# Side-chain preferences at a minibinder interface with a prolyl isomerase

The target is a peptidyl-prolyl cis-trans isomerase from Betaproteobacteria, or possibly one domain of it. Its binding site spans strands, helical segments and loops, and mixes aliphatic and aromatic side chains with several acidic ones.

Target sequence: MTTSATPSDLPVVQAGSFLTLHYRLAGPAGDVINTFNEKPATLSLGAGELSPAMEDKLIGLAEGTHTTFELPAGEAFGERNPDMMQWVARKLMNELGDPHEQYTAGDVVQFPTPDGSGSYAGAVVQVREDGAVLFDFNHPLAGQPVTFEVKLIGVL

Starting minibinder, of 83 residues: SDPNEYQFFLEVDKKKNPEIVLKSDPDPSDELIDEVYEVADEALKNLVTGVYKKETEKYSFKALFLYNEDGDIVYLLVIAKKK

The predicted pose of the binder on its target:
Amino acid sequence: MTTSATPSDLPVVQAGSFLTLHYRLAGPAGDVINTFNEKPATLSLGAGELSPAMEDKLIGLAEGTHTTFELPAGEAFGERNPDMMQWVARKLMNELGDPHEQYTAGDVVQFPTPDGSGSYAGAVVQVREDGAVLFDFNHPLAGQPVTFEVKLIGVL
Amino acid sequence: SDPNEYQFFLEVDKKKNPEIVLKSDPDPSDELIDEVYEVADEALKNLVTGVYKKETEKYSFKALFLYNEDGDIVYLLVIAKKK
């Protein structure tokens, strides 16, 4: 296999490719992820790290490509699922979070994972009189158009 | 609070084994606990769109998958509404 620098010989993204890239995911309200001012990211196609729709946009791109895709609402992260809006009972809130915490609409609540490896966050939509909290567990870009900017540094 | 609604928070280990670690009031029957584990096992085998639903004779179930920063499922939130 040749890795010549001519445009026709540059590596091309295919299923299973390992990529080094900069990328930006943005919705109407702004960036959700943007690596361009940081270290490049790495990812393996087919590993579930990007949605299938975004991976499809990468297939066939040559190493060194810098381009931007506009994905229509629902293509990248699906539609909003109202079943992902869920009242969480006060008892669970007290045990999962800080029982002295006061919750307000618009708050983002952090839950540590049991193994200490990271955290899980939920957005508070509403607080009920009995102390139950309505969370929105949807992806922030669910049901929204997505701007997907990509600069491919390496294709293996 | 709704006396016909039960909420269960389950931890999921790295081998995809669920365990109930928190429960809302009211106290669930042993039968409901067994059904929750069955729903959780089925949900973990059917990873579609982040929500798994099941209807049984006595309950309507909804299981939400909760993911950490690495994309691993670390919790299920299971809601059971008594029919």

Each step ranks a variant of the binder against the incumbent, the best design up to that point. All structures and effects on binding are computed predictions, and none has been measured.

## The binder's sheet and adjoining loops

In step 1, the Tyr75→Met variant is predicted to perform better against the target than the starting design. Tyr75, on the binder's fifth strand, rests on target Pro114 and hydrogen-bonds to the backbone of target Pro112. Methionine gives up that bond but reaches target Tyr120 as well as the proline. Binder Phe9 also gains contact with target Val88 and Leu92, and binder Glu11 bonds to the backbone of target Asp115. A flexible nonpolar chain may let the sheet settle more closely than a rigid ring does. Met75 is carried forward.

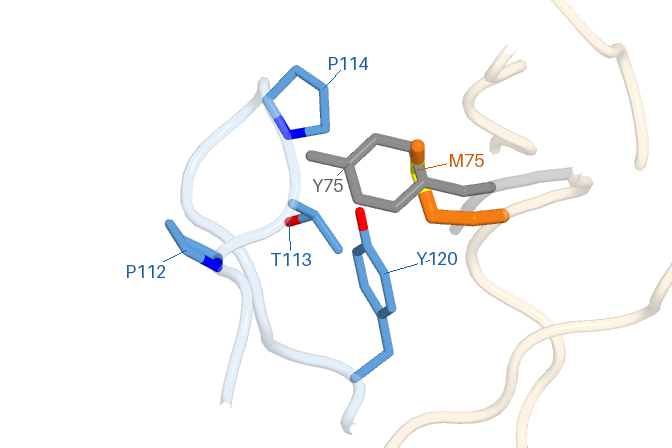
Tyr75→Met, with the old side chain in gray, the new one in orange, and target Pro112, Thr113, Pro114 and Tyr120 in blue. Only one of the repeated predictions is pictured each time, with dashes for its possible hydrogen bonds; the discussion ignores those that don't recur across predictions.

In step 2, the sequence containing Thr49→Asn and Asp70→Leu is modelled to bind more tightly. Thr49 only grazes target Asn81, whereas Asn49 makes backbone-mediated hydrogen bonds with target Glu79 and Asn81. In another binder loop, Asp70 has no stable partner, but leucine lies against target Tyr23. Either the polar or the hydrophobic gain could be responsible, and both mutations join the incumbent.

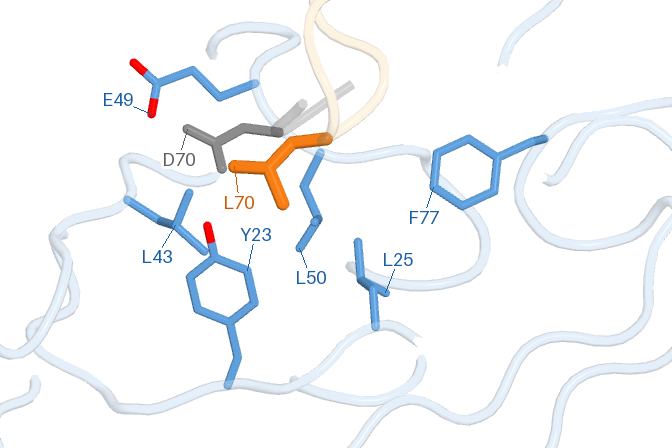
Asp70→Leu, with the old binder superposed on the new pose, among target Tyr23, Leu25, Leu43, Glu49, Leu50 and Phe77.

The Leu22→Ala variant of step 3 is expected to bind about as strongly as the incumbent. On the second strand, alanine still meets Glu95 and Leu96 of a target helix, so the larger side chain appears dispensable. The incumbent stands.

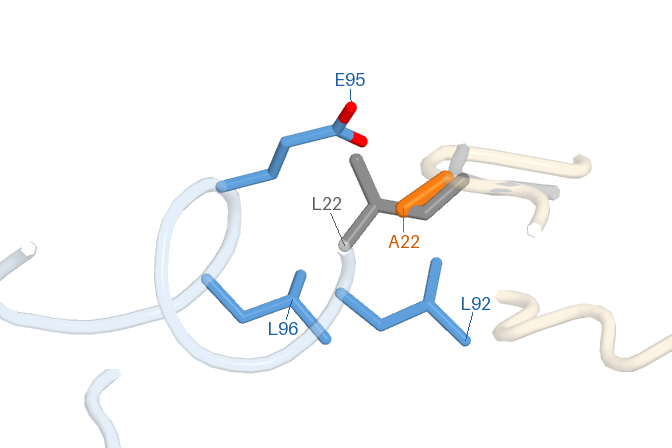
Leu22→Ala beside target Leu92, Glu95 and Leu96.

Set against the incumbent, the step 4 variant, Glu11→Lys with Lys23→Ile, is computed to be a roughly equivalent binder. On the first strand, Lys11 keeps contact with target Pro114 but loses the bond to the backbone of target Asp115. It also removes a like-charge pairing with that aspartate, which may compensate. Binder position 23 bonds to target Lys91 through its backbone with either side chain. Neither mutation is kept.

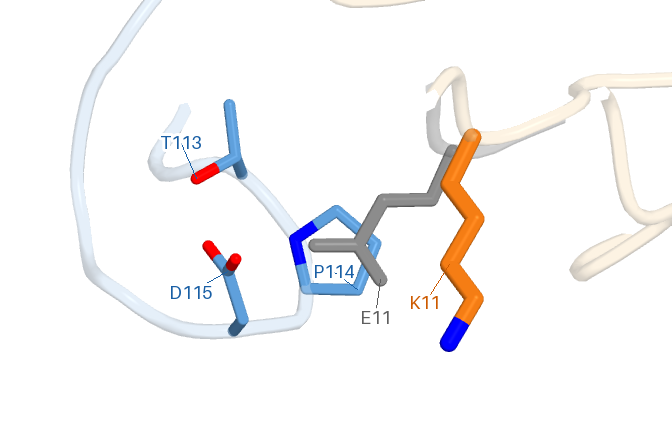
Glu11→Lys beside target Thr113, Pro114 and Asp115.

In step 5, Phe65→Ala is predicted to perform on par with the incumbent. Both side chains at this fourth-strand position scarcely reach target Met84, so the ring seems to offer the interface little. The binder retains Phe65.

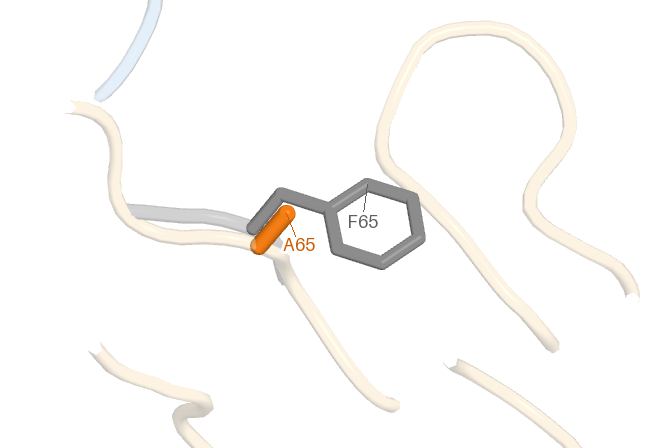
Phe65→Ala, with no target residue near enough to be drawn.

In step 6, the sequence containing Leu70→Phe is modelled to bind more loosely. The ring keeps leucine's contact with target Tyr23 and adds target Ile33, so the contacts do not explain the decline. Leucine's shape may simply suit this patch better, and it stays.

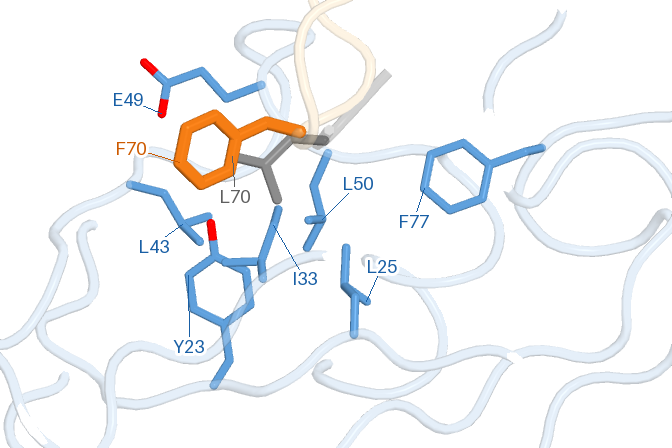
Leu70→Phe among target Tyr23, Leu25, Ile33, Leu43, Glu49, Leu50 and Phe77.

## The sheet face opposite target Met84, Tyr120 and Phe137

The step 7 variant, Leu66→Arg with Leu77→Phe, is expected to bind far less strongly. Leu66, on the fourth strand, lies against target Tyr120 and Phe137; arginine trades this packing for a hydrogen bond to the backbone of target Ala121. On the fifth strand, Phe77 keeps target Gln86 but leaves target Phe137 for Val88 and Leu92. Lost packing against the aromatic rings is a plausible cause, although this step cannot apportion it. Both leucines remain.

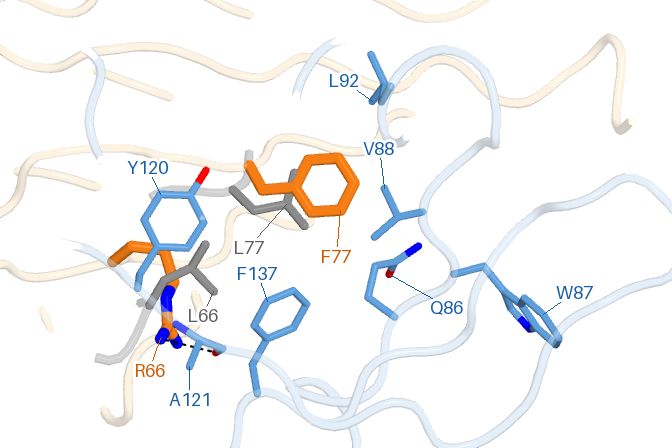
Leu66→Arg and Leu77→Phe with target Gln86, Val88, Leu92, Tyr120, Ala121 and Phe137.

Step 8 combines Ser24→Val with Met75→Leu and yields a much weaker predicted binder than the incumbent. Valine touches target Leu92, as serine does. Leu75 keeps target Pro114 and Tyr120 but no longer reaches Thr113. Elsewhere, binder Lys23 loses its bond to target Lys91, and binder Leu77 parts from target Phe137. Branching at either mutated position might disturb the fit, and the pair is set aside.

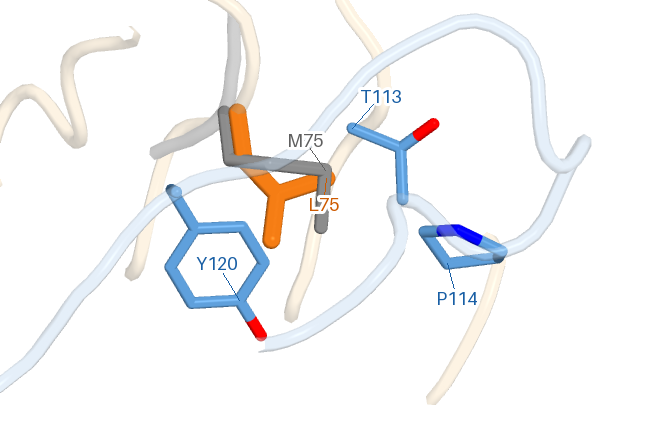
Met75→Leu beside target Thr113, Pro114 and Tyr120.

In step 9, Phe9→Trp performs about as well as the incumbent in the prediction. The larger first-strand ring still meets target Val88, Leu96 and Tyr120. It loses target Leu92, which binder Leu22 picks up. This hydrophobic surface apparently accepts either aromatic residue, and the binder keeps Phe9.

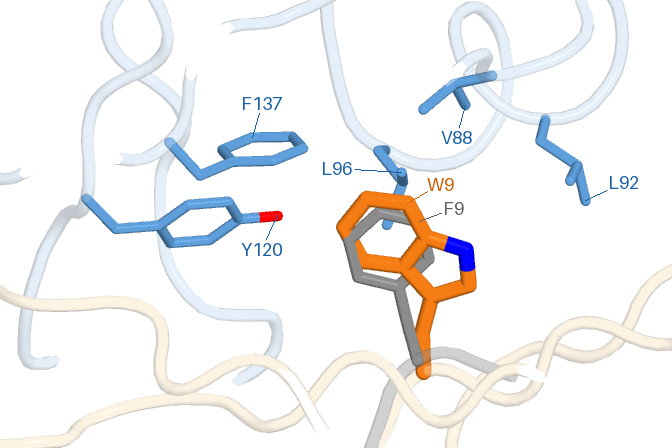
Phe9→Trp among target Val88, Leu92, Leu96, Tyr120 and Phe137.

In step 10, the sequence containing Ile79→Val binds with essentially unchanged modelled tightness. Both fifth-strand side chains rest on target Gln86, suggesting that isoleucine's extra carbon adds little. The mutation is not adopted.

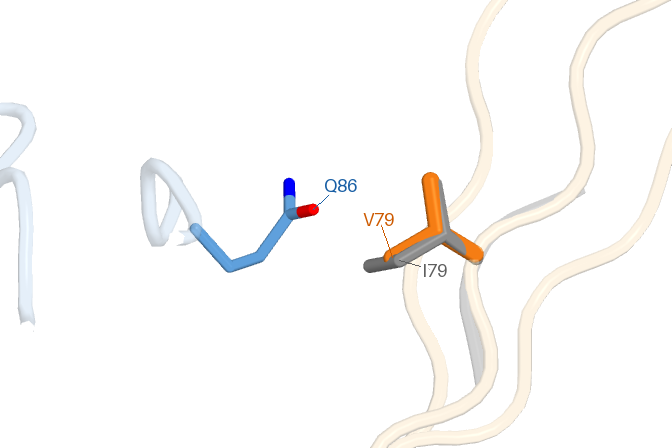
Ile79→Val beside target Gln86.

The step 11 variant, Tyr67→Trp with Met75→Trp, is expected to bind much less strongly. Binder position 67 is marginal to the interface before and after. Trp75 only brushes target Thr113 and forfeits methionine's packing with target Pro114 and Tyr120, while binder Phe9 and Glu11 lose the contacts gained in step 1. This suggests excess bulk at position 75, though Trp67 may contribute. Neither is retained.

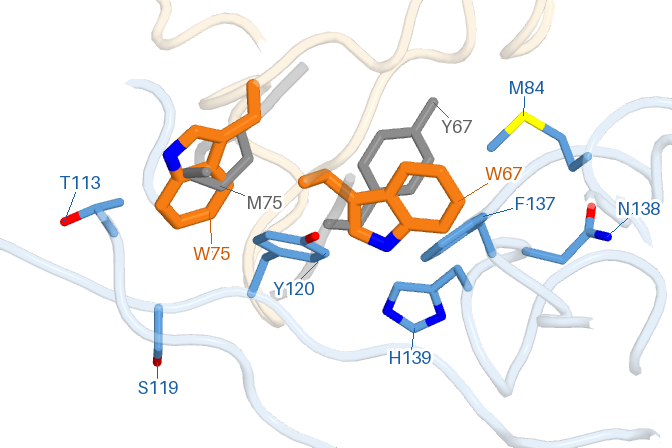
Tyr67→Trp and Met75→Trp with target Met84, Thr113, Ser119, Tyr120, Phe137 and His139.

Compared with the incumbent, the Val51→Lys variant of step 12 is computed to be a far weaker binder. Valine, on the third strand, sits against target Asp83 and Met84. Lysine hardly engages target Asn81 or Asp83, despite the latter's opposite charge, and binder Asn49 loses its bond to target Glu79. The position seems to need compact nonpolar packing, and valine stays.

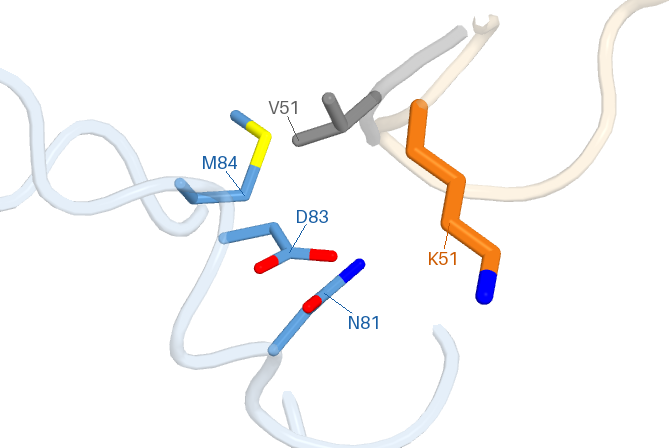
Val51→Lys beside target Asn81, Asp83 and Met84.

In step 13, Leu64→Phe with Met75→Phe is predicted to perform far worse than the incumbent. On the fourth strand, Phe64 keeps target Met84 and Gln86 and adds Phe137. Phe75 shifts from target Pro114 toward Phe111 and Pro112, while binder Phe9 loses target Val88 and binder Glu11 loses its bond to target Asp115. The rings may make their new contacts at the expense of the wider fit, but their effects cannot be separated. Both are dropped.

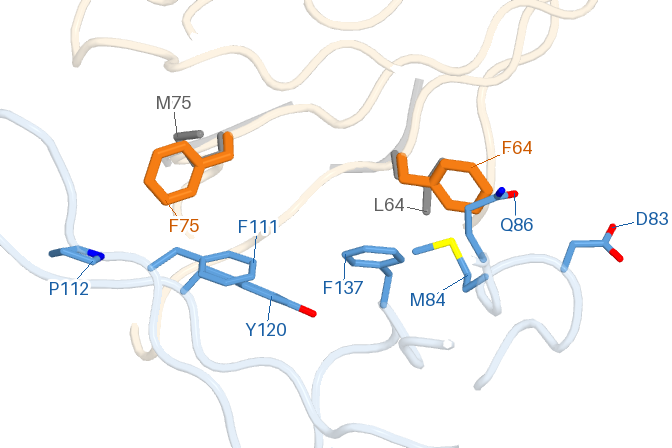
Leu64→Phe and Met75→Phe with target Met84, Gln86, Phe111, Pro112, Tyr120 and Phe137.

In step 14, the sequence containing Leu66→Thr is modelled to bind far more loosely. The shorter, more polar threonine keeps target Phe137 but loses Tyr120, and binder Phe9, Glu11 and Val21 also shed contacts. Together with step 7, this single mutation suggests that position 66 needs a hydrophobic side chain spanning both target rings. Leucine is retained.

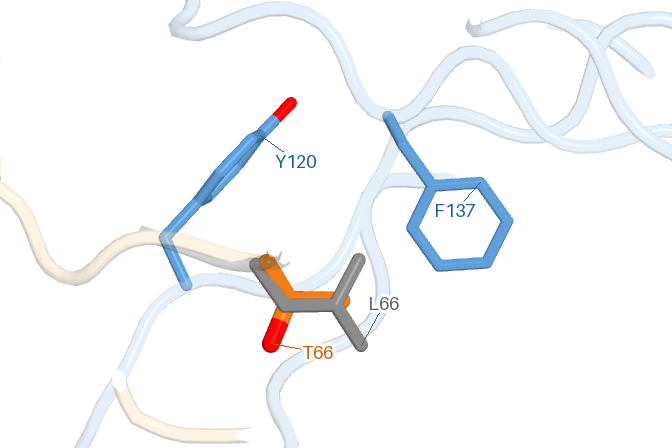
Leu66→Thr beside target Tyr120 and Phe137.

## The flanks of the interface

The step 15 variant, Leu22→Gly with Asn68→Asp, is expected to bind about as strongly as the incumbent. Glycine largely gives up leucine's packing on target Glu95 and Leu96, while binder loop position 68 remains at the fringe of target Ser119 and His139. As in step 3, the side chain at position 22 seems to matter little. The incumbent is unchanged.

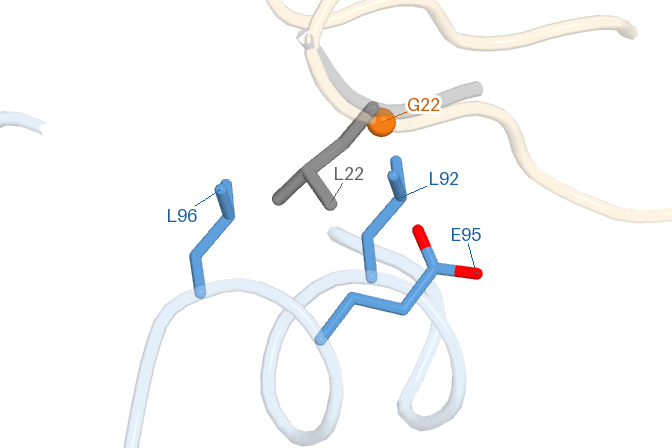
Leu22→Gly beside target Leu92, Glu95 and Leu96.

In step 16, Ser24→Asn gives a binder computed to be comparable to the incumbent. This loop residue still touches target Leu92, and binder Lys23 and Asp25 lose some contact with target Lys91 at no evident cost. Serine stays.

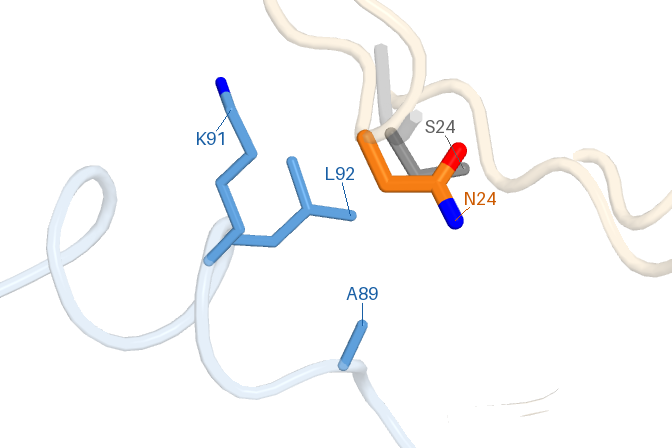
Ser24→Asn beside target Ala89, Lys91 and Leu92.

In step 17, the Asp72→Gly variant is predicted to perform better than the incumbent. Asp72, in a binder loop, lies against target Gly48 and Glu49, a stretch that glycine only skims. The gains appear nearby: binder Asn68 bonds to the backbone of target Glu49, and binder Leu70 reaches target Leu43 and Leu50. Removing a carboxylate beside a glutamate, freeing the backbone, or both may let the loop seat more closely. Gly72 is carried forward.

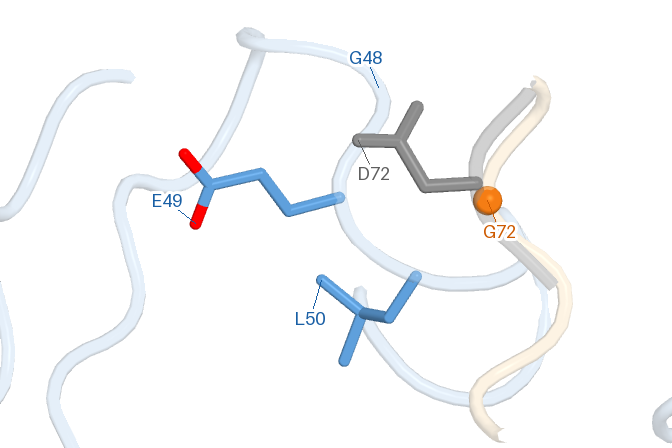
Asp72→Gly beside target Gly48, Glu49 and Leu50.

## The interface as a whole

The best design of the series carries Thr49→Asn, Asp70→Leu, Asp72→Gly and Tyr75→Met. Its predicted binding ranks far above that of the start, and its interface is modelled with confidence.

Final sequence: SDPNEYQFFLEVDKKKNPEIVLKSDPDPSDELIDEVYEVADEALKNLVNGVYKKETEKYSFKALFLYNELGGIVMLLVIAKKK

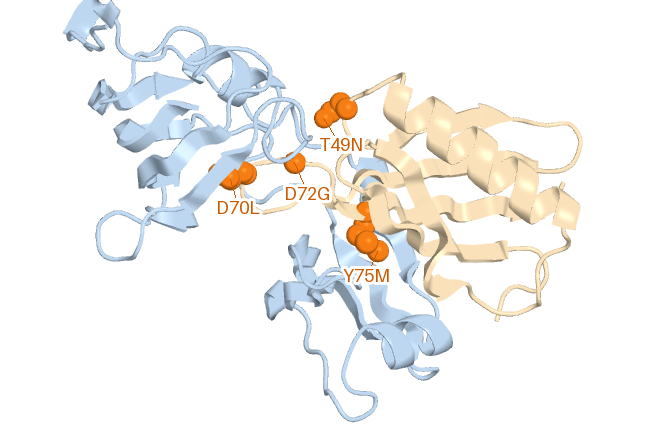
The final complex, with the target in pale blue, the binder in pale orange, and side chains that differ from the start as orange spheres.

The predictions favor a binder sheet bearing moderately sized hydrophobic side chains: Leu66 across target Tyr120 and Phe137, Val51 against target Asp83 and Met84, and flexible Met75 along target Thr113, Pro114 and Tyr120. Binder position 9 accepts phenylalanine or tryptophan. Leucine is the safer choice at binder positions 64 and 77, although each is varied only alongside another mutation.

In the binder's loops, the predictions favor leucine at 70, facing target Tyr23, Ile33, Leu43 and Leu50, and glycine at 72. Asn49 supplies hydrogen bonds, but its separate contribution is unknown. Binder positions 22, 65 and 79 tolerate smaller residues.

The predictions disfavor lysine at binder position 51, polar or charged residues at 66, phenylalanine at 70 and aspartate at 72. At 75, tyrosine ranks below methionine, and leucine, phenylalanine and tryptophan appear only in double mutants that rank far lower. Overall, this target appears to reward a close nonpolar fit more than added bulk or charge.